# Substitutions in an antibody Fv modelled against a BrnT family toxin

Target, a bacterial BrnT family toxin: MVYTKNKSFSFEWDNLKSEKNLKKHGVSFELAMTVFDDPWAWITTDEKHSTVTEVREWIVGLSDNGVLVVVFTKRLHGKVYRIISARAASRRERRIYEDFKKLSF

Starting antibody Fv: VH: QVQLVQSGAEVKKPGSSVKVSCKASGYTFTSNFIHWVRQAPGQGLEWIGVIDIKYLLIAYNQKFKGRATITADKSTSTAYMELSSLRSEDTAVYYCARSRSRSSKDYLLFDVWGQGTLVTVSS VL: QIQLTQSPSSLSASVGDRVTITCSASSSNVDIYWYQQKPGKAPKAWIYKTSNLMSGVPSRFSGSGSGTDYTLTISSLQPEDFATYYCQQNKQRPTTFGGGTKVEIK

A model of the two together, with the target as the first chain:
């Protein structure tokens, strides 16, 4: 499924994975997309789950409903973001988000 | 003694990518932040993003999210910035700059800058 | 995002003149940082948190301001002060810079 925004990139995901993720974590991939609008979000590489041909990344940021962790990969030279999984951030992850936000860059 | 040394100038075609390196020396690489800032010819400064080297946490200026990728290699004390889908407007000198850890009173200050890397995008 | 407007965009002055550069923020109570940049060189940190001089910055430089309006002042301009000066805010992401003020010696 492909979603286009007024940004320089669009989103895609596997519909079956989206349904499993909603059942398992209570988070829709539609909600997960909203994290990418948070200017205070932080991103890191998921080295354990990345390959030479598919770099997986985490974004942690405020969605329309709470702070989420979203696992994604970039495709088409950053024009498409593929959402792989999404969940609510843990207490520790929310603390890191708030601490990083305080740096005011 | 504290120094940031960047990779050399590059000439690129529209639609391609560039990856600029920034090697740190003279301080504990993991104790600080590395920022990327660009300056178009005759223009001001524009912040691209930052990496917290200790935890490898990255924040981007929303303008560059999707096109910019900031990374670091702790083993070589080197930070990288890659910009994809290049256009002529991306012609600029690209700087890396450090800011200190949260425990410093001036931690928001970009106190050491690399020499800059000219990236020219032309057809 | 917070916009910083510097004025003037350029100026020419004689050695010994008092020079004042202004930086106006689109939001109140920002922390203003100043950088000096000479042609072909990277910026250098000059003043942090509005009024604190970096080590090695001559005492003829000062910074002040509050609210939306901030200044960098050179009390007696010297030939080595020929440069472009940029203000920066670090209150709100993305951190932003003013457009710069080029100082030329007559």
């Amino acid at each position: 499924m492909v979603y286009t925004k007024n940004k320089s990139f669009s989103f895609e995901w596997d519909n079956l994975k989206s349904e499993k993720n909603l059942k398992k974590h209570g988070v829709s991939f539609e909600l997960a997309m909203t994290v990418f609008d948070d200017p205070w979000a932080w991103i890191t590489t998921d080295e354990k789950h990345s390959t030479v041909t598919e770099v997986r990344e985490w974004i942690v940021g405020l969605s329309d409903n709470g702070v989420l962790v979203v696992v994604f990969t970039k495709r088409l030279h950053g024009k498409v973001y593929r959402i792989i999984s999404a969940r609510a951030a843990s207490r520790r992850e929310r603390r890191i988000y708030e601490d990083f936000k305080k740096l005011s860059f | 003694q504290v120094q940031l040394v960047q990779s050399g100038a590059e000439v690129k075609k529209p639609g391609s990518s560039v990856k600029v390196s920034c090697k740190a020396s003279g301080y504990t690489f993991t104790s600080n932040f590395i920022h990327w800032v660009r300056q178009a010819p005759g223009q001001g400064l524009e912040w691209i993003g930052v990496i917290d080297i200790k935890y490898l946490l990255i924040a981007y200026n929303q303008k560059f999210k999707g096109r910019a990728t900031i990374t670091a290699d702790k083993s070589t004390s080197t930070a990288y910035m890659e910009l994809s889908s290049l256009r002529s407007e991306d012609t600029a000198v690209y700087y890396c700059a450090r800011s200190r850890s949260r425990s410093s009173k001036d931690y928001l200050l970009f106190d050491v800058w690399g020499q800059g890397t000219l990236v020219t995008v032309s057809s | 995002q917070i916009q910083l407007t510097q004025s003037p965009s350029s100026l020419s002055a004689s050695v010994g003149d008092r020079v004042t550069i202004t930086c106006s923020a689109s939001s109140s109570n920002v922390d203003i940082y100043w950088y000096q940049q000479k042609p072909g060189k990277a910026p250098k940190a000059w003043i942090y948190k509005t009024s604190n001089l970096m080590s090695g910055v001559p005492s003829r430089f000062s910074g002040s301001g509050s609210g939306t309006d901030y200044t960098l002042t050179i009390s007696s301009l010297q030939p080595e002060d020929f440069a472009t000066y940029y203000c920066q805010q670090n209150k709100q992401r993305p951190t932003t810079f003013g457009g710069g003020t080029k100082v030329e010696i007559k």

The site has two main parts. Heavy-chain CDR-H2 runs alongside the target strand containing Trp42, Ile43 and Thr44 and reaches Phe100 on a nearby helix. CDR-L3 and several heavy-chain side chains surround the target's C-terminal tail, Leu103 to Phe105, while CDR-L3 also meets the loop at Pro39 and Trp40.

Binder residues carry the prefix H: (heavy) or L: (light), and target residues have none. Numbering is sequential along each chain. All structures and outcomes here are computational predictions, and none comes from an experiment.

## 1. H:p.Leu57Tyr + L:p.Arg93Lys

The candidate H:p.Leu57Tyr + L:p.Arg93Lys ranks far worse than the starting design. Originally, H:Leu57 lies against Trp42 and Phe100, while L:Arg93 hydrogen-bonds to the Pro39 backbone and contacts Trp40 and Phe105. The candidate cannot be placed reliably on the target, so its contacts are unknown, and neither substitution can be singled out.

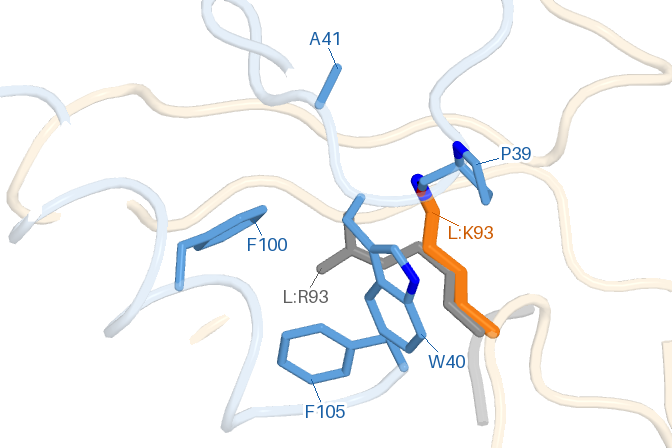
L:p.Arg93Lys near Pro39, Trp40 and Phe105, with the old side chain in gray, the new one in orange and target residues in blue. Throughout, dashed lines are the polar contacts of just the one model drawn; the text follows the consensus of the predictions, so the two can differ.

## 2. H:p.Phe33Val + L:p.Asn90Lys

With H:p.Phe33Val + L:p.Asn90Lys, the ranking is essentially unchanged, and the starting design stays. The small H:Val33 gives up the ring's contacts with Leu103 and Phe105, whereas L:Lys90 rests against Phe105, which the asparagine only grazes. Elsewhere, H:His35 and H:Val50 lose Phe105, but hydrogen bonds form to the Phe36 and Ala41 backbones. These gains and losses may cancel.

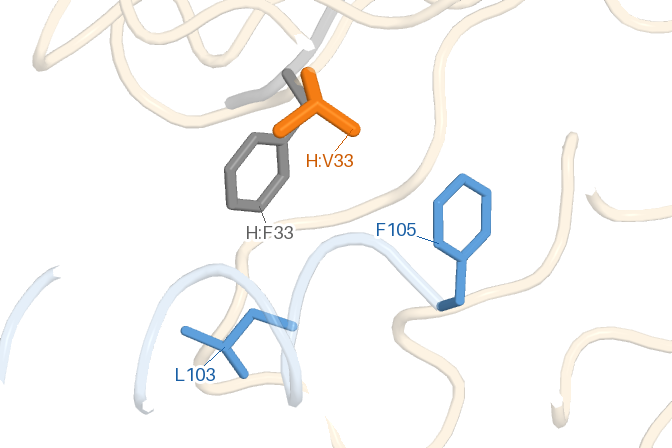
H:p.Phe33Val beside target Leu103 and Phe105.

## 3. H:p.Leu108Gly

The substitution H:p.Leu108Gly is expected to help and is carried forward. In CDR-H3, H:Leu108 makes only glancing contact with Leu103 and Phe105, and glycine has no persistent target contact. L:Asn90 gains a hydrogen bond to the Leu103 backbone, while H:Arg102 loses contact with that residue. Removing a bulky, little-used side chain may let the tail settle against CDR-L3.

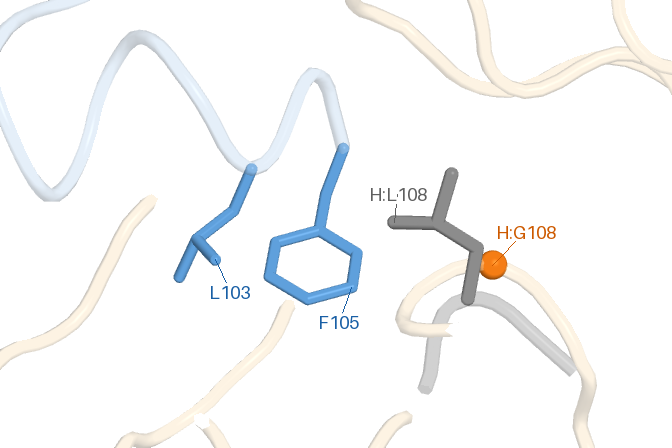
H:p.Leu108Gly with target Leu103 and Phe105.

## 4. H:p.Phe33Trp

In silico, H:p.Phe33Trp underperforms the best design so far. The larger CDR-H1 ring keeps Leu103 but trades Phe105 for Phe100. H:Val50 also loses Phe105, and the bond from L:Asn90 to Leu103 disappears, although H:Lys65 gains one to the Phe36 backbone. The indole may be too bulky to leave the tail undisturbed.

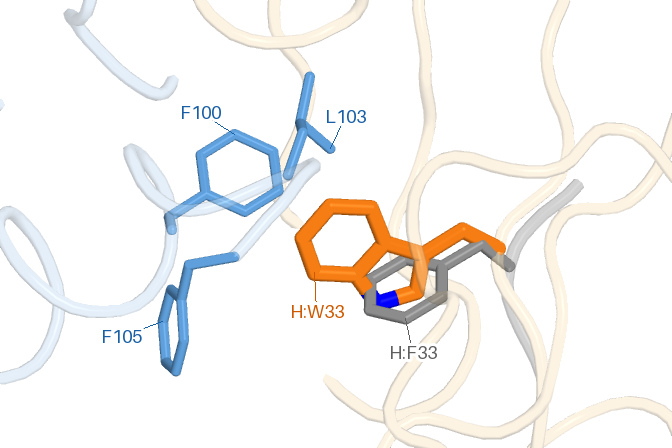
H:p.Phe33Trp among target Phe100, Leu103 and Phe105.

## 5. H:p.Ile58Met + L:p.Asn90Tyr

The candidate H:p.Ile58Met + L:p.Asn90Tyr is expected to be a weaker binder than the best design so far. H:Met58 preserves the main-chain hydrogen bond with Ile43 but lacks isoleucine's packing against it. L:Tyr90 bonds to the backbone of Ser104 instead of Leu103 and reaches Phe105, which H:Phe33 and H:His35 no longer contact. Either looser strand packing or a rearranged tail could be responsible.

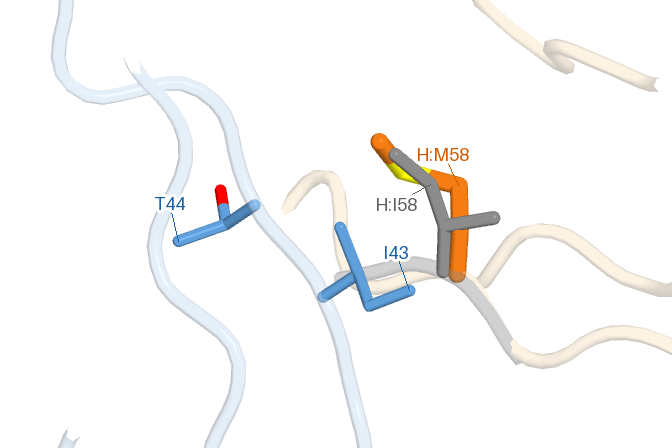
H:p.Ile58Met alongside target Ile43 and Thr44.

## 6. H:p.Phe33Tyr + H:p.Ile58Leu

Together, H:p.Phe33Tyr + H:p.Ile58Leu rank far worse. In the best design so far, H:Phe33 touches Leu103 and Phe105, and H:Ile58 both bonds to and leans on Ile43. Adding a hydroxyl and moving a side-chain branch are modest changes, yet no dependable complex emerges, leaving no new contacts to explain the drop.

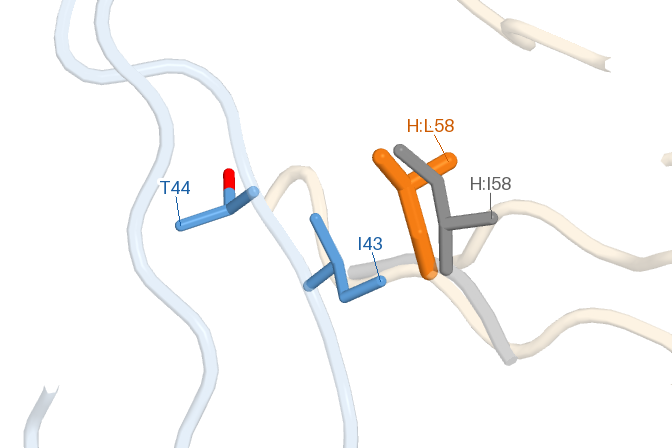
H:p.Ile58Leu next to target Ile43 and Thr44.

## 7. H:p.Ile58Phe

On its own, H:p.Ile58Phe is expected to hurt. Phenylalanine retains the backbone bond and packing with Ile43 and adds Thr44, while H:Lys65 and L:Arg93 gain contacts with Phe36 and Pro39, respectively. The contacts therefore do not explain the result. One possibility is that β-branched isoleucine, which favors an extended backbone, better supports pairing with the target strand.

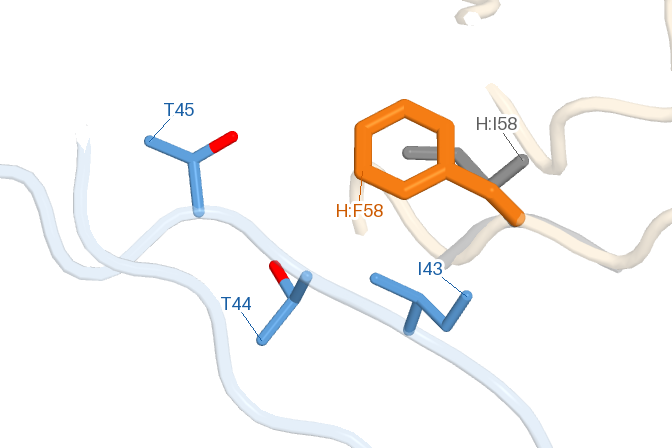
H:p.Ile58Phe with target Ile43, Thr44 and Thr45.

## 8. H:p.Leu57Thr + L:p.Asn90Tyr

The pair H:p.Leu57Thr + L:p.Asn90Tyr underperforms by a wide margin in silico. H:Thr57 still meets Trp42, but offers that aromatic ring a smaller, more polar surface than leucine does. L:Tyr90 contacts Phe105 in place of asparagine's interactions with Leu103 and Ser104. Framework H:Gln62 also loses Pro39 and its bonds to the Phe36 and Asp37 backbones. The disruption extends beyond the substituted positions and cannot be assigned to either alone.

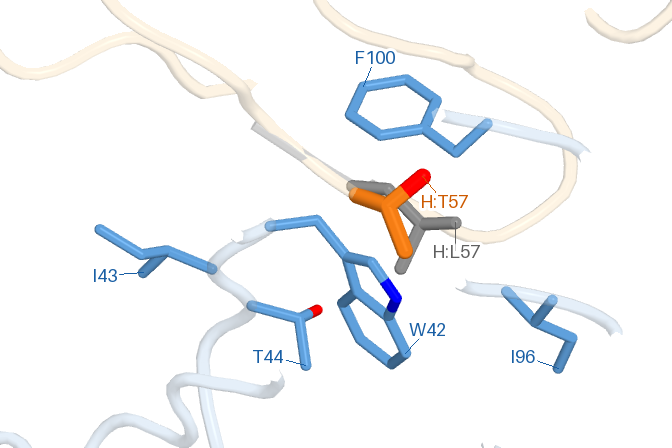
H:p.Leu57Thr near target Trp42, Ile96 and Phe100.

## 9. H:p.Leu56Tyr + L:p.Asn90Pro

The candidate H:p.Leu56Tyr + L:p.Asn90Pro ranks better and becomes the best design so far, retaining H:Gly108. H:Tyr56 keeps the hydrogen bond from its backbone to Thr44 and adds contact with Thr45. L:Pro90 replaces asparagine's interactions with Leu103 and Ser104 with a main-chain bond to Phe105.

Meanwhile, L:Arg93 shifts its hydrogen bonding from the backbone of Pro39 to those of Phe100 and Leu103, and H:Lys65 bonds to the Asp38 backbone. Tyrosine may cover more of the strand, and proline may hold CDR-L3 in a suitable shape, but their contributions are not separated.

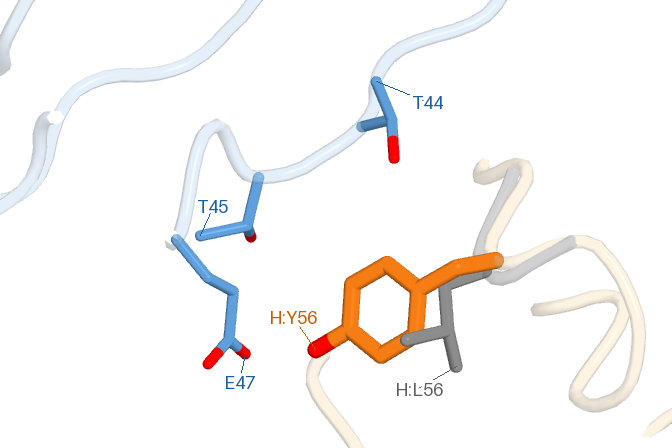
H:p.Leu56Tyr beside target Thr44, Thr45 and Glu47.

## 10. L:p.Arg93Pro

A weaker binder is expected from L:p.Arg93Pro. Proline keeps contact with Trp40 and Phe105 and adds Pro39, but arginine's hydrogen bonds to the Phe100 and Leu103 backbones vanish, as does the bond between L:Pro90 and Phe105. Proline has no hydrogen-bond donor, and the new packing here and elsewhere apparently does not compensate.

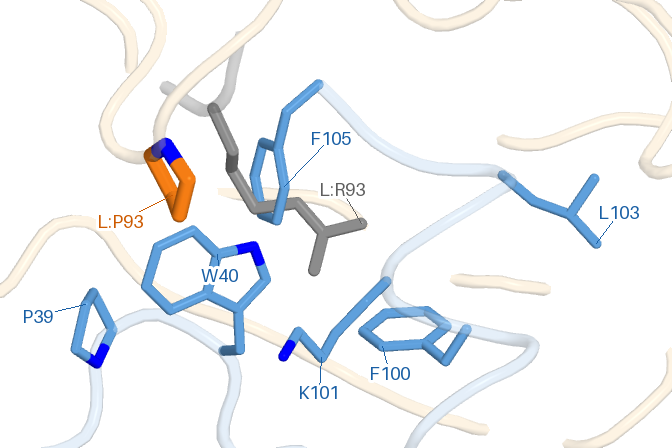
L:p.Arg93Pro amid target Pro39, Trp40, Phe100, Leu103 and Phe105.

## 11. H:p.Tyr55Arg + L:p.Gln92Tyr

The combination H:p.Tyr55Arg + L:p.Gln92Tyr outperforms the best design so far in silico, and both substitutions are carried forward. Neither original residue engages the target consistently. H:Arg55 now brushes Thr44, Ile96 and Phe100, and L:Tyr92 lies against Lys102, while L:Arg93 loses its bond to Leu103. An aromatic ring suits lysine's long, positively charged side chain, which offers a plausible explanation, although the arginine may also contribute.

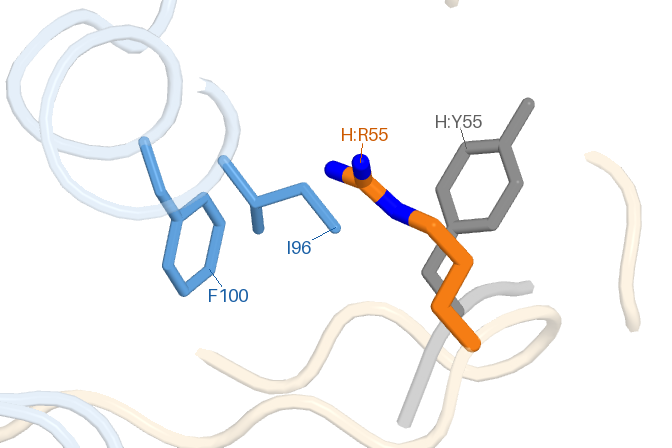
H:p.Tyr55Arg near target Ile96 and Phe100.

## 12. H:p.Ile58Leu + L:p.Pro90Gln

With H:p.Ile58Leu + L:p.Pro90Gln, the design ranks worse. H:Leu58 maintains the backbone bond with Ile43 and adds packing there, L:Gln90 touches Ser104 as proline does, and L:Arg93 regains its bond to Leu103. No lost contact accounts for the decline. Both substitutions remove a residue that restricts the backbone, so loop shape may matter.

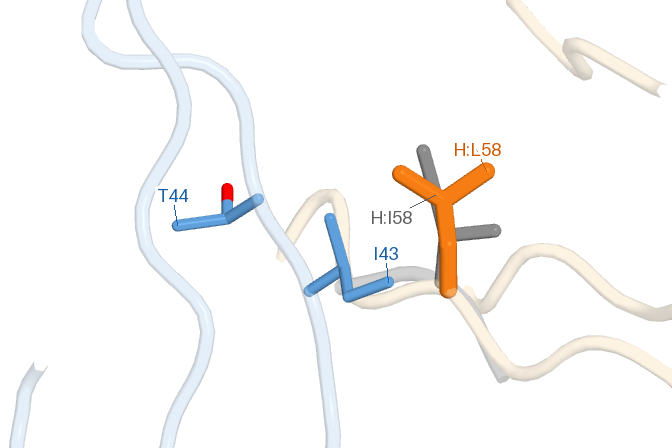
H:p.Ile58Leu alongside target Ile43 and Thr44.

## 13. H:p.Tyr56Leu + L:p.Arg93Pro

The substitutions H:p.Tyr56Leu + L:p.Arg93Pro are expected to hurt. Restoring H:Leu56 leaves the bond to Thr44 intact. In the best design so far, L:Arg93 hydrogen-bonds to the backbones of Trp40, Phe100 and Lys101, whereas proline only rests against Pro39, Trp40 and Phe105. The loss of polar contacts resembles that in candidate 10, and any separate cost of the leucine is unresolved.

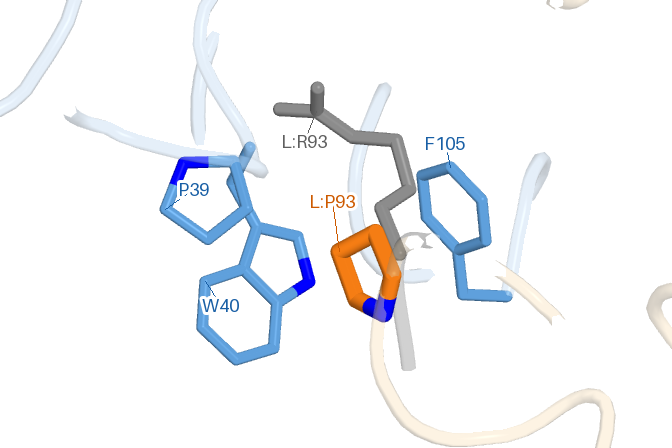
L:p.Arg93Pro near target Pro39, Trp40 and Phe105, with the earlier binder superimposed on the new pose.

## 14. H:p.Asp52Leu + H:p.Leu57Glu

The candidate H:p.Asp52Leu + H:p.Leu57Glu is expected to be a much weaker binder. Beforehand, H:Asp52 contacts Phe100, and H:Leu57 spans Trp42 and Phe100. Afterwards, the binding arrangement is too uncertain to interpret. Burying a charged glutamate against this aromatic patch would probably be costly, though replacing the aspartate could also unsettle CDR-H2.

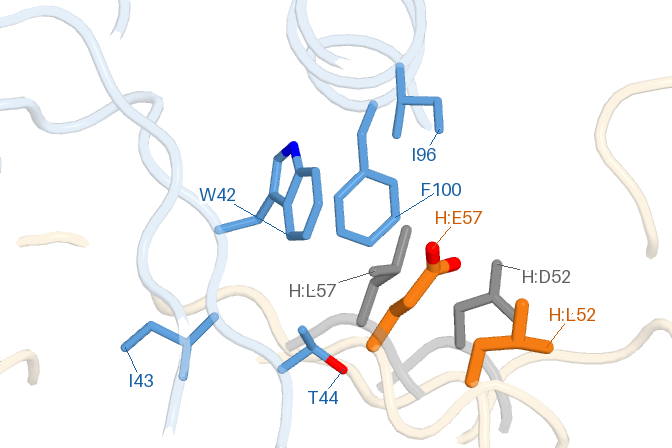
H:p.Asp52Leu + H:p.Leu57Glu near target Trp42 and Phe100, with the variant superimposed on the earlier design's pose.

## 15. L:p.Pro90Asn + L:p.Arg93Pro

In silico, L:p.Pro90Asn + L:p.Arg93Pro underperforms the best design so far. L:Asn90 only skims Ser104 and Phe105, where L:Pro90 sits against Ser104. L:Pro93 contacts Pro39 and Trp40 without arginine's hydrogen bonds, and H:Gln62 loses Pro39. Moving the proline along CDR-L3 thus appears to loosen the loop's modelled hold on the target's C-terminal end.

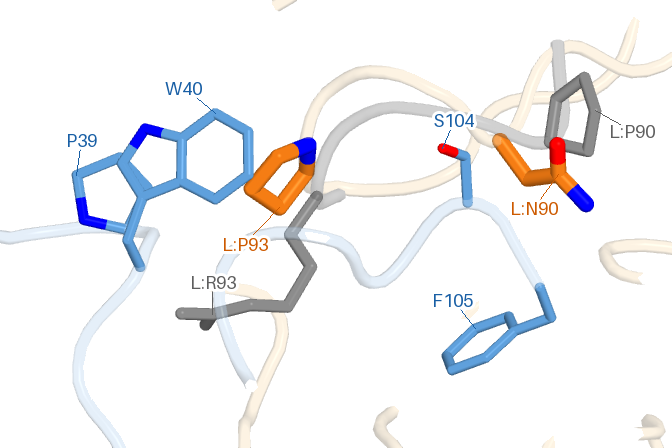
L:p.Pro90Asn + L:p.Arg93Pro near target Pro39, Trp40, Ser104 and Phe105, with the earlier binder overlaid on the new pose.

## 16. L:p.Arg93Pro

Applied alone to the best design so far, L:p.Arg93Pro again ranks worse. Nonpolar contacts with Pro39, Trp40 and Phe105 take the place of bonds to the Trp40, Phe100 and Lys101 backbones. H:Ala59 gains Phe105 and L:Tyr92 gains Trp40, but H:Gln62 loses Pro39. This substitution is sufficient to lower the ranking, so it could also account for candidates 13 and 15.

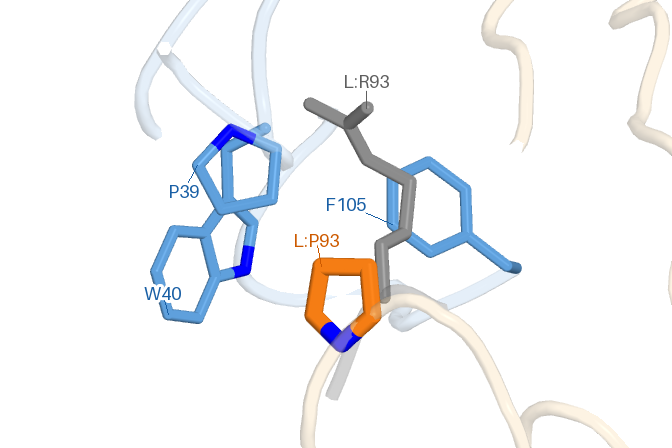
L:p.Arg93Pro beside target Pro39, Trp40 and Phe105, with the earlier binder aligned to the new pose.

## 17. H:p.Leu57Tyr + L:p.Pro90Asn

The pair H:p.Leu57Tyr + L:p.Pro90Asn ranks far worse. It replaces the leucine facing Trp42 and Phe100 and the proline facing Ser104, and yields no trustworthy placement. Candidate 1 shares H:Tyr57 and behaves similarly, suggesting that a large, hydroxyl-bearing ring fits this patch poorly, although neither candidate isolates it.

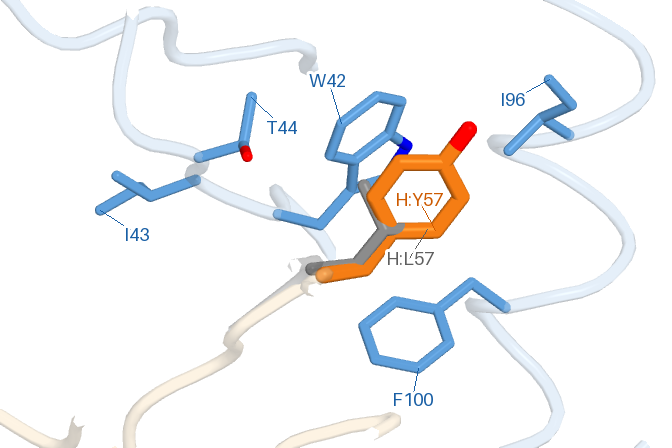
H:p.Leu57Tyr with target Trp42, Ile96 and Phe100.

## 18. L:p.Arg93Leu + L:p.Thr95Met

The combination L:p.Arg93Leu + L:p.Thr95Met is expected to hurt substantially. Of arginine's interactions, L:Leu93 retains only the packing against Trp40, and L:Met95 lacks even threonine's marginal contact with Leu103. H:Gln62 and H:Tyr107 also lose Pro39 and Ser104, respectively. The result is consistent with a need for hydrogen-bond donors where L:Arg93 sits, though methionine may add to the penalty.

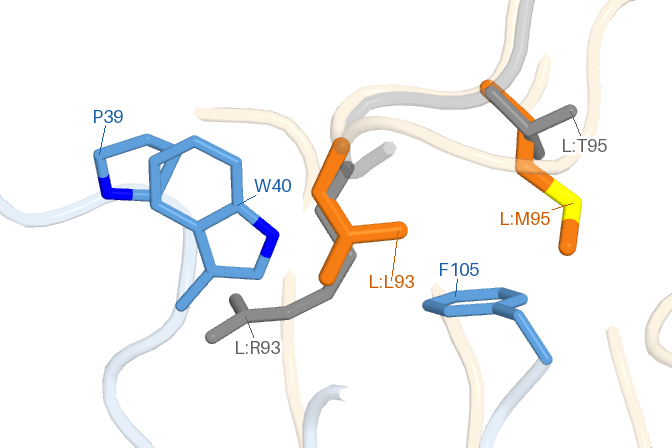
L:p.Arg93Leu + L:p.Thr95Met near target Pro39, Trp40 and Phe105, with the earlier binder overlaid on the new pose.

## Overall best design

Candidate 11 is the overall best and ranks far better than the starting design. It carries H:p.Tyr55Arg + H:p.Leu56Tyr + H:p.Leu108Gly + L:p.Asn90Pro + L:p.Gln92Tyr, and its interface is predicted with confidence.

Final sequence: VH: QVQLVQSGAEVKKPGSSVKVSCKASGYTFTSNFIHWVRQAPGQGLEWIGVIDIKRYLIAYNQKFKGRATITADKSTSTAYMELSSLRSEDTAVYYCARSRSRSSKDYGLFDVWGQGTLVTVSS VL: QIQLTQSPSSLSASVGDRVTITCSASSSNVDIYWYQQKPGKAPKAWIYKTSNLMSGVPSRFSGSGSGTDYTLTISSLQPEDFATYYCQQPKYRPTTFGGGTKVEIK

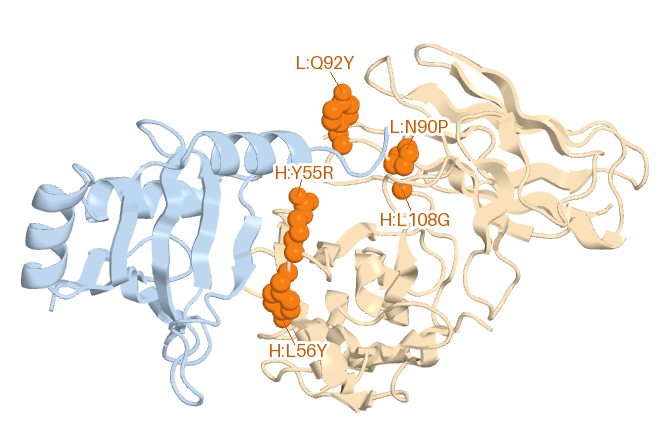
The whole final complex, with the target in pale blue, the binder in pale orange and side chains that differ from the start as orange spheres.

## What the predictions favor for this target

Along the target strand, the predictions favor backbone hydrogen bonds from H:Tyr56 to Thr44 and from H:Ile58 to Ile43. Isoleucine appears preferable at the latter position: phenylalanine ranks worse alone, as do methionine and leucine in combinations. Between these residues, a medium-sized aliphatic side chain, H:Leu57, suits Trp42 and Phe100. Every candidate with tyrosine, threonine or glutamate there ranks far worse, though each has a second substitution. Framework H:Tyr60, H:Gln62 and H:Lys65 extend the interface over Ile43, Pro39, Phe9 and Phe36.

Where the target helix gives way to the tail, the predictions favor a long hydrogen-bond donor, L:Arg93, that reaches the target backbone while lying against Trp40. L:Lys91, H:Tyr107 and H:Phe33 line the tail itself. Minimal bulk at H:Gly108 is favored in its own right. The rigid L:Pro90 with aromatic H:Tyr56, and aromatic L:Tyr92 with H:Arg55, are supported as pairs.

The predictions argue against replacing L:Arg93 with a nonpolar residue, enlarging H:Phe33 to tryptophan, giving up H:Ile58, or putting a polar or charged side chain in place of H:Leu57. Added packing does not reliably improve the ranking, especially when it costs hydrogen bonds to the target backbone.